# A minibinder against a CENP-V/GFA domain-containing protein

A phenylalanine on a strand of the target, with a second phenylalanine next to it in the chain, gave this site an aromatic patch among lysines, arginines and cysteines. The target was a CENP-V/GFA domain-containing protein from Dikarya, and the binder was a helical minibinder of 80 residues. Nothing here was measured; every structure and every effect on binding was predicted.

Target sequence: MSYTGSCYCKEIQYELALNSPEEEARTSICYCENCKRWTGSAFGITIKVPRESFRITKGNTAKHVSANNNSRLFREFCGACGSGILEYGEQAMDKFRYITYGSIDQPDMFPPKGEFFCKYKESWMPEVPGMYLAPFQHRRSVAKLIVFS

Starting binder: GKIGLTEKQARRLLQMPLQEAKDELAKHVRRQAGGEVAEQIAKLIQVMSAEQLEELIVAAAARPYTPQELLDFAFQMLSR

Predicted structure:
């Protein structure tokens, strides 16, 4: 099966070759400060896919490399319109790509399955319905536990 | 087996200096699982920031993980 996506201006286009998205992809929501700053939103959402499943079909991305981490993080975006396309850390770059959720043409095929850094989730945000991985559903409870220790 | 932390273990780790917490958590992972996947997790722990390590500790205290699940979690964090 081939899934598609693009930046805002369509100068960057890509394909994902996945037989079973439910088994081969994993969408996650992240509330860390880096994700908020990069997206200009209260969170970031990416779709983890096997590296070999992702192919840019039109254009060339621009790249930002974080220099201040213990390892490098690569963020690729459209140089013309600024839309984020994908991310990957140095440790995972030979295995996975993390595609920006908002760039995909078939978002209903990739529902979120987890949340990260929930202690930074803004207090005005509701619970995410339909997300189903029990360990990630308990992260706010564990954050309360850590505060009480 | 599965990899997890008790609440007491997590609190102890979160109070340690960063490098000591990394070494103790990596040792814990190797004890509970062994094998190549556990060794990969142990190596990823050594490159984590304090905030990333905290998130891993919190996750492992919330429930037990298979070695593969915890490895996937570690890769996800290091790609943020």
């Amino acid at each position: 099966m081939s899934y598609t996506g693009s930046c805002y201006c369509k100068e960057i286009q890509y394909e994902l070759a996945l037989n079973s998205p439910e088994e081969e992809a994993r969408t996650s929501i992240c509330y860390c400060e880096n994700c908020k700053r990069w997206t200009g939103s209260a969170f970031g959402i990416t779709i983890k896919v096997p590296r070999e499943s992702f192919r840019i079909t039109k254009g060339n991305t621009a790249k930002h490399v974080s220099a201040n981490n213990n390892s490098r993080l690569f963020r690729e975006f459209c140089g013309a319109c600024g839309s984020g396309i994908l991310e990957y850390g140095e440790q995972a770059m030979d295995k996975f790509r993390y595609i920006t959720y908002g760039s995909i043409d078939q978002p209903d095929m990739f529902p979120p399955k987890g949340e990260f850094f929930c202690k930074y989730k803004e207090s005005w945000m509701p619970e995410v319905p339909g997300m189903y991985l029990a360990p990630f559903q308990h992260r706010r409870s564990v954050a309360k536990l850590i505060v009480f220790s | 087996g599965k990899i997890g932390l008790t609440e007491k273990q997590a609190r102890r780790l979160l109070q340690m200096p960063l490098q000591e917490a990394k070494d103790e958590l990596a040792k814990h992972v190797r004890r509970q699982a062994g094998g190549e996947v556990a060794e990969q997790i142990a190596k990823l722990i050594q490159v984590m920031s304090a905030e990333q390590l905290e998130e891993l500790i919190v996750a492992a205290a919330a429930r037990p993980y298979t070695p593969q699940e915890l490895l996937d979690f570690a890769f996800q964090m290091l790609s943020r």

In the starting model, binder helix 4 lay along target F117, K119, Y120 and V142. Helix 5 met target K48, Y98, F116 and the area around Q91, which helix 3 also reached. Each variant was made from the current lead, initially the starting design, and compared with it.

## Helix 4 and the target's C-terminal region

The first entry was Q52→V/V58→F, and the predicted verdict was an equivalent binder. Binder position 52 only grazed target F117, whether as glutamine or valine. V58 had rested against target V142, whereas the larger F58 met target F136 and Q137 in a shifted pose. Binder E7 and L14 also reached target F136, and binder A62 reached target L133. In exchange, binder V47 left target Q91, and binder S79 lost its hydrogen bond to the target G89 backbone. The gains and losses may have cancelled.

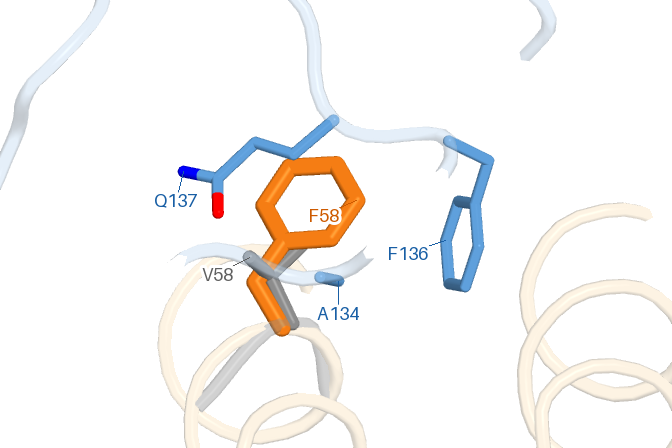
V58→F near target A134, F136 and Q137, with the old binder laid onto the new pose, the old side chain gray, the new one orange and target residues blue. Throughout, dashed lines are the polar contacts of just the one model drawn; a bond that most other predictions lack is treated as absent in the text.

R11→A probably left the binder holding the target just as tightly, according to the prediction. R11, on helix 1, had only brushed target L145, and alanine made no lasting contact. Elsewhere, the backbone of binder V47 gained a hydrogen bond to target N69. The long arginine side chain seemed to have contributed little.

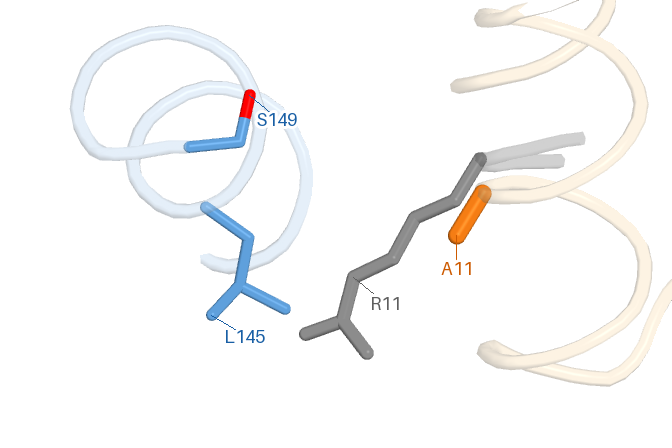
R11→A beside target L145 and S149.

In models of the complex, the E51→L/V58→I variant bound as favorably as the current lead. Binder E51 had lain against target F117 and Y120 and hydrogen-bonded to the tyrosine. Leucine, which cannot form that bond, only skimmed the rings. Farther along helix 4, I58 kept valine's contact with target V142. The contacts did not explain why the loss at position 51 carried no net cost.

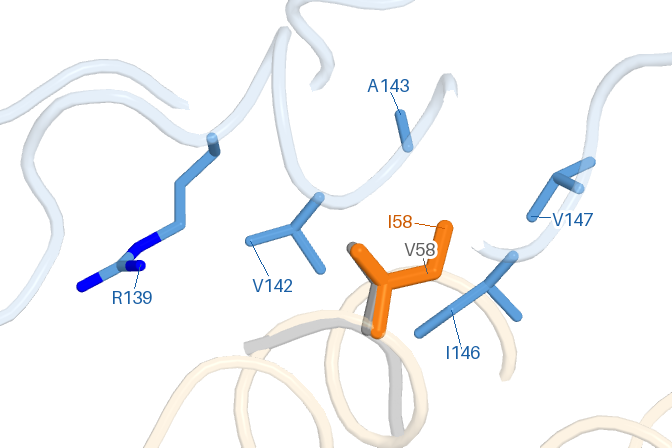
V58→I among target R139, V142, A143, I146 and V147.

## Polar contacts around target F116 and F117

As I read the prediction, D72→S/Q76→H made little difference to binding. On helix 5, the salt bridge from D72 to target K48 became a hydrogen bond from serine. H76 stayed against target F116 but lacked glutamine's contact with target Y98. Both replacements were polar and preserved part of the original role, which may have been enough.

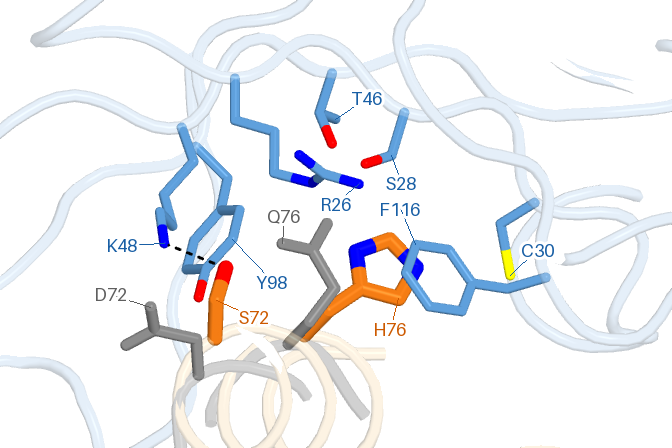
D72→S and Q76→H with target residues including T46, K48, Y98 and F116.

For E55→L, the computed verdict was an impaired binder. E55, on helix 4, had pressed against target F117 and hydrogen-bonded to its backbone. The variant could not be placed reliably on the target, so its contacts were unknown. A leucine side chain cannot accept a hydrogen bond, and I inferred that this link had helped position the helix.

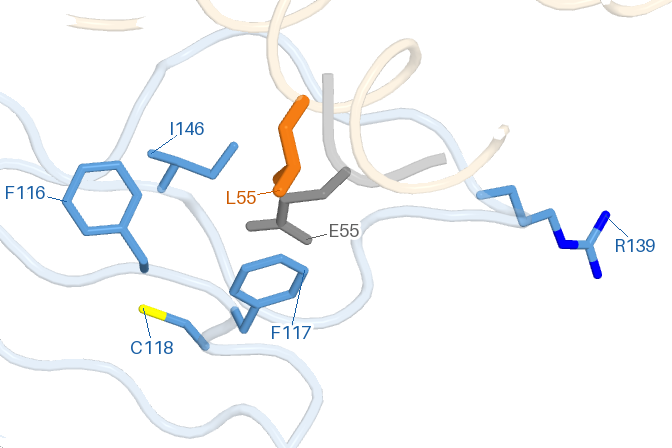
E55→L near target F116, F117, C118 and R139.

M48→Q/E51→N probably loosened the binder's hold, going by the prediction. Binder M48, in the loop before helix 4, had made only glancing contact with target N70, while binder E51 had engaged target F117 and Y120. No dependable arrangement emerged for the variant. It had lost both a hydrophobic side chain and a negative charge, and either could have mattered.

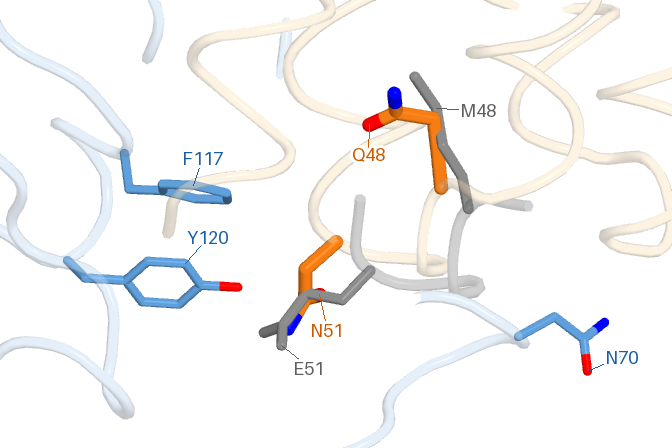
M48→Q and E51→N with target N70, F117 and Y120.

When modelled with the target, the Q52→W variant bound less favorably than the current lead. Binder Q52 had sat at the fringe of target F117, and with tryptophan the binder's placement became uncertain. Since valine had been tolerated here alongside V58→F, the bulk of the indole seemed a likelier problem than the loss of glutamine.

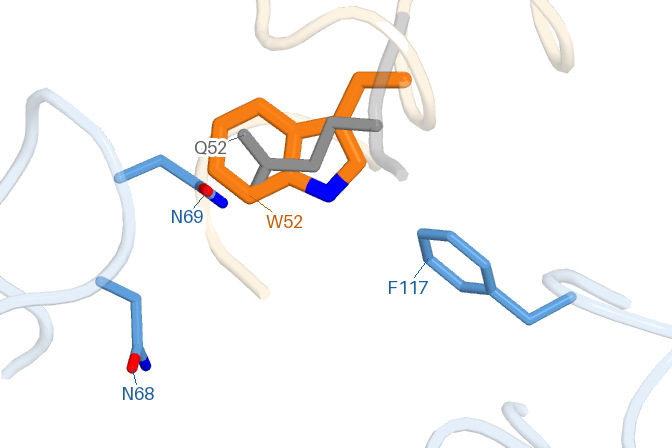
Q52→W beside target N68, N69 and F117.

I read E51→D as a predicted gain for binding, and it became the current lead. The shorter acid gave up contact with target F117, kept the packing and hydrogen bond with target Y120, and added a salt bridge to target K119. Removing a methylene apparently placed the same charge where it could better meet the lysine.

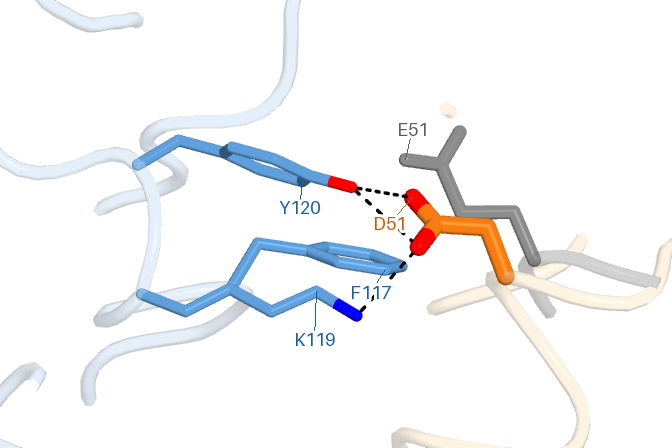
E51→D with target F117, K119 and Y120.

## Helices 4 and 5 and their flanking loops

The entry for E54→D/F75→N carried a predicted verdict of a severely impaired binder. E54, on helix 4, had formed a salt bridge with target K119. F75, on helix 5, had nestled against target Q91, A92, K95 and F96. The variant gave no trustworthy pose. Shortening the acid could have broken the bridge, and a small amide could hardly replace the ring's nonpolar surface, but the two effects were not separated.

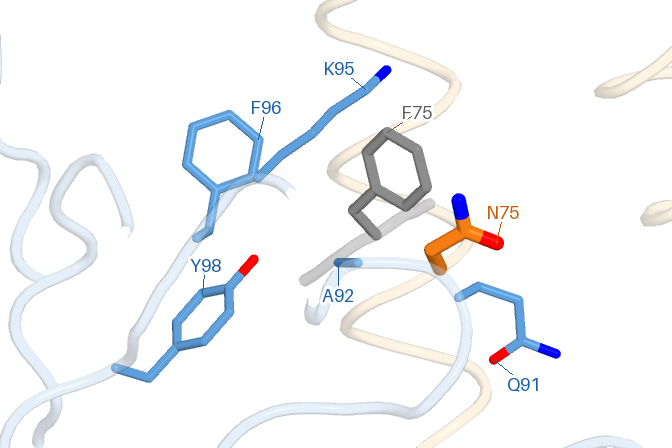
F75→N near target Q91, A92, K95, F96 and Y98.

A59→I probably tightened binding, by the prediction, and was carried forward. The alanine on helix 4 had made no persistent contact with the target. Isoleucine reached target F116 and R139, and binder R11 also settled against target L145. The larger branched side chain plausibly filled unused space between the aromatic ring and the aliphatic part of the arginine.

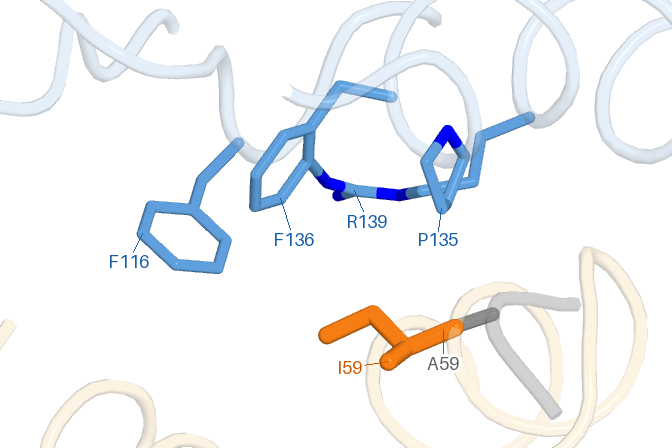
A59→I among target F116, P135, F136 and R139.

In the computed complex, the S49→D/R80→Q variant bound more favorably than the current lead and replaced it. Binder loop residue S49 had merely brushed target N69, whereas D49 hydrogen-bonded to target N68. At the binder's C-terminus, Q80 kept arginine's packing against target C30 and C35 and its backbone hydrogen bond to target N34. It gave up a salt bridge to target E87 and hydrogen bonds to target T46 and R75, while binder Q76 took over as the partner of T46. The new hydrogen bonds may have outweighed those losses, though neither mutation could be credited alone.

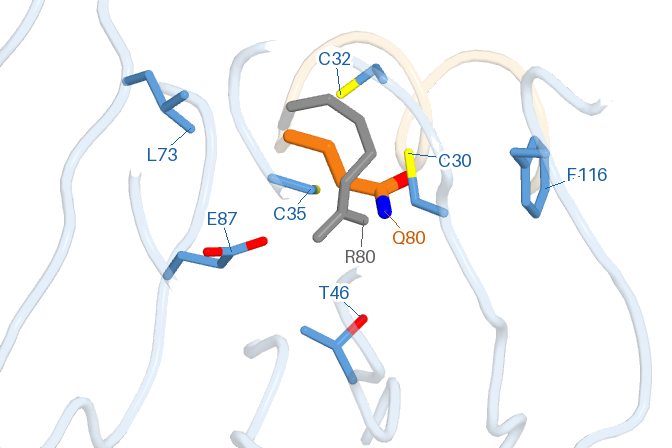
R80→Q with target residues including C30, C35, T46 and E87.

## Contacts with target Y120 and L145

To my eye, D51→Y was a non-event for predicted binding, and D51 stayed. Tyrosine lay against target Y120 but lost aspartate's hydrogen bond to it and the salt bridge to target K119. Contact between the aromatic rings may have compensated, which suggested that an acid was only one way to serve this position.

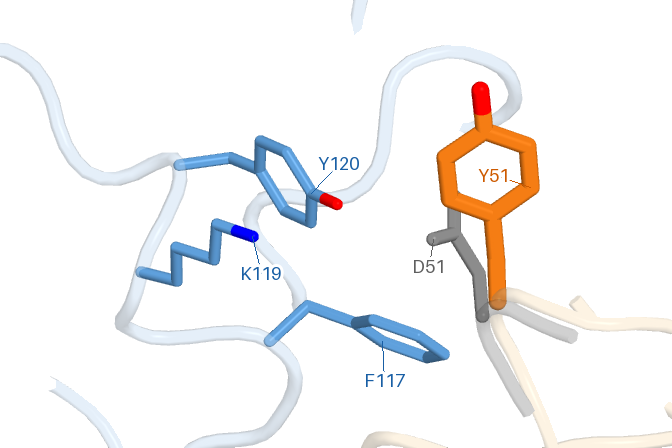
D51→Y beside target F117, K119 and Y120.

The computed verdict on R11→K was an equivalent binder. In the current lead, R11 lightly touched target A143 and L145, and lysine sat more firmly against L145. The charge was unchanged, and together with the earlier alanine result this suggested a permissive position on helix 1.

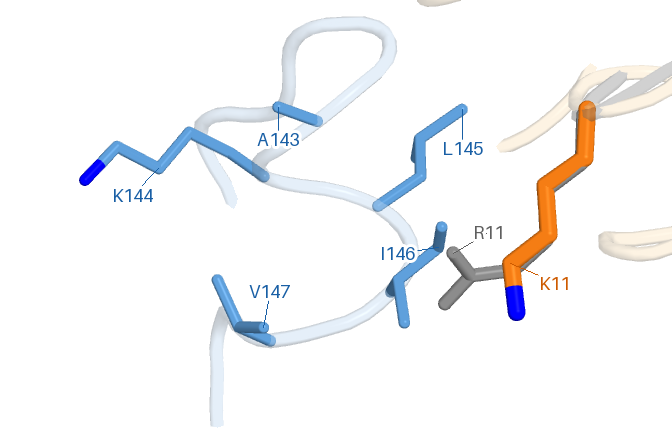
R11→K along target residues A143 to V147.

## Helix 5 and its neighbors, from target Q91 to F116

D72→Y/L78→Q was predicted to leave the binder holding the target far less tightly. Y72 traded the salt bridge to target K48 for packing against target R26, K48 and F116 and a hydrogen bond to target S28. Binder L78 had leaned on target Q91, but glutamine only skimmed that area. Binder Q40 gained a hydrogen bond to target K95, and binder Q76 met target S28 while losing its bond to T46. Binder S79 lost its hold on target Y88 and the G89 backbone. Either mutation might have unsettled the end of helix 5, and the new contacts evidently did not compensate.

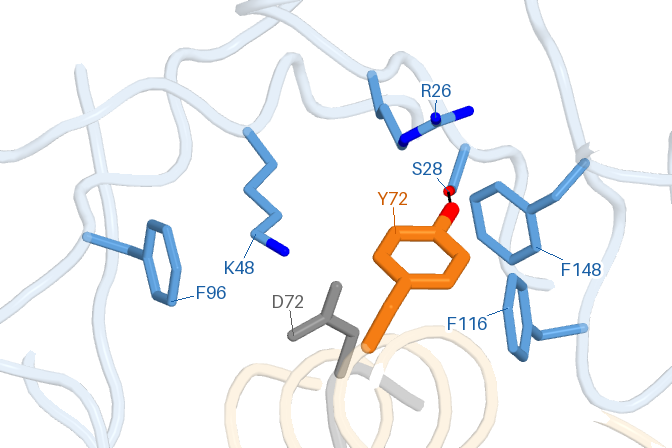
D72→Y with target residues including R26, S28, K48 and F116.

Modelled in the complex, the R63→Y/M77→I variant bound more favorably than the current lead, and both mutations were kept. Binder loop residue R63 had hydrogen-bonded to the backbone of target Y132, while tyrosine only grazed target A134 and P135. On helix 5, I77 covered target F116 and F117 as methionine had, and binder L14 gained contact with target I146. The less flexible isoleucine may have suited the aromatic patch, but the contacts gave no clear explanation.

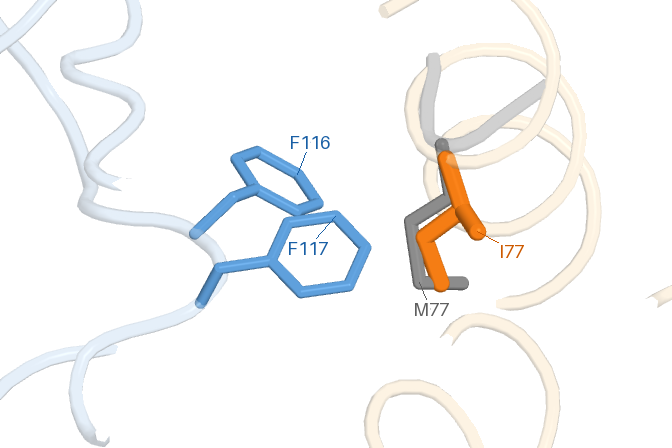
M77→I against target F116 and F117.

My reading of F73→N/F75→L was no real change in predicted binding. N73 stayed against target F116 and hydrogen-bonded to target R26, where the ring had simply rested. L75 retained contact with target Q91, A92 and F96, though not K95. Binder A62 reached target H138, and binder Q76 lost its bond to target T46. Set beside the variant containing N75, this hinted that position 75 needed nonpolar bulk more than aromaticity.

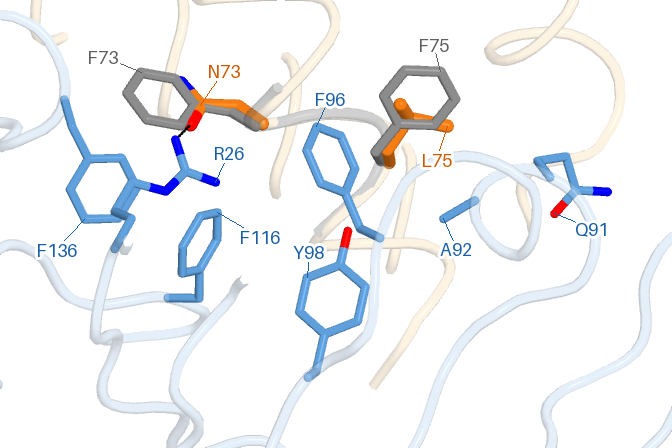
F73→N and F75→L with target residues including R26, Q91, A92, F96 and F116.

For the V47→K/I59→M entry, the predicted verdict was an impaired binder. On helix 3, K47 still met target Q91 but lost valine's packing and backbone hydrogen bond with target N70. M59 touched target F116 and R139, as isoleucine had. Binder Q76 lost its bond to target T46 and binder I77 left target F117, although the binder Q80 backbone gained a bond to target R75. Both mutations replaced a compact branched side chain with a flexible one, and either may have loosened the fit.

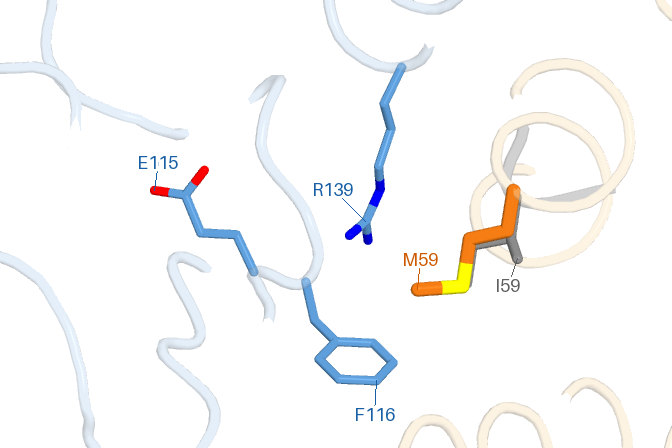
I59→M near target E115, F116 and R139.

Q76→V probably weakened binding, judging by the model. Binder Q76 had hydrogen-bonded to target R26 and T46 while lying against target Y98 and F116. Valine kept only the F116 contact, and a new bond from the binder Q80 backbone to target R75 did not make up the difference. Histidine had been tolerated in an earlier paired variant, so reach and polarity seemed to matter more than glutamine itself.

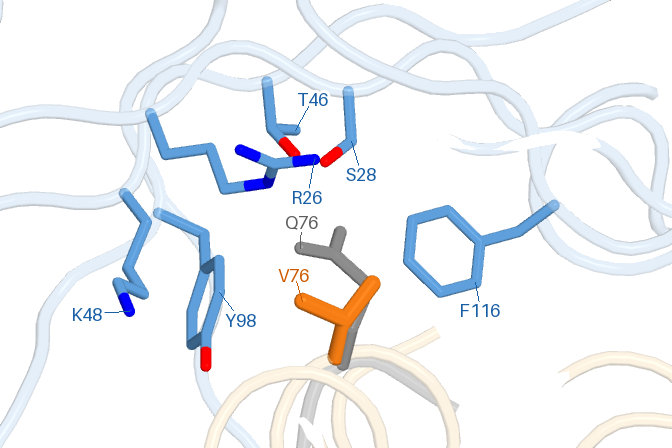
Q76→V with target residues including R26, T46, Y98 and F116.

## The whole interface

The best design carried S49→D/E51→D/A59→I/R63→Y/M77→I/R80→Q. It was predicted to bind far better than the start, and its interface was modelled with confidence.

Final binder: GKIGLTEKQARRLLQMPLQEAKDELAKHVRRQAGGEVAEQIAKLIQVMDADQLEELIVIAAAYPYTPQELLDFAFQILSQ

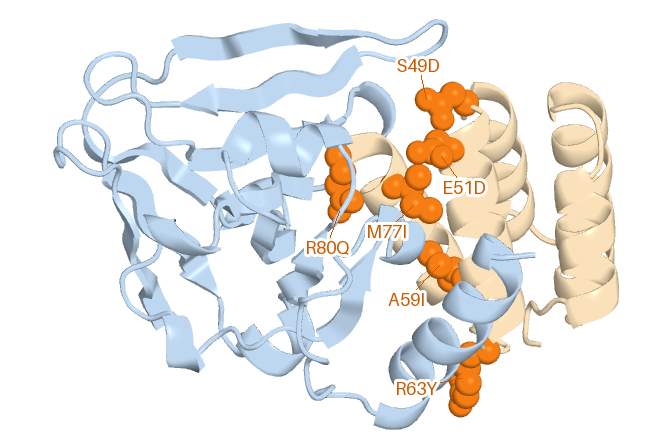
The whole final complex, with the target pale blue, the binder pale orange and side chains that differ from the start as orange spheres.

The predictions favored branched hydrophobic side chains around target F116 and F117. Binder I59 was the clearest case, while I77 was supported only together with Y63. Around target Q91, they favored keeping binder V47, F75 and L78 nonpolar, with leucine acceptable at 75, although all that evidence came from paired mutations.

Around this packing, the predictions favored well-placed polar groups. Binder D51 and E54 paired with target K119, with aspartate preferred to glutamate at 51 and tyrosine about as good. Binder E55 held the target F117 backbone and R139, binder D72 met target K48, and binder S79 bonded to the target G89 backbone. Position 76 suited a polar side chain of some length, and D49 with Q80 was favored as a pair. Binder position 11 tolerated change, as did 58 and 73 within paired variants.

The single mutations to avoid, by these predictions, were leucine at 55, valine at 76 and tryptophan at 52. The pairs M48→Q/E51→N and V47→K/I59→M were also disfavored. The largest predicted losses came from E54→D/F75→N and D72→Y/L78→Q, each of which altered a salt-bridging acid while turning a hydrophobic contact near target Q91 polar.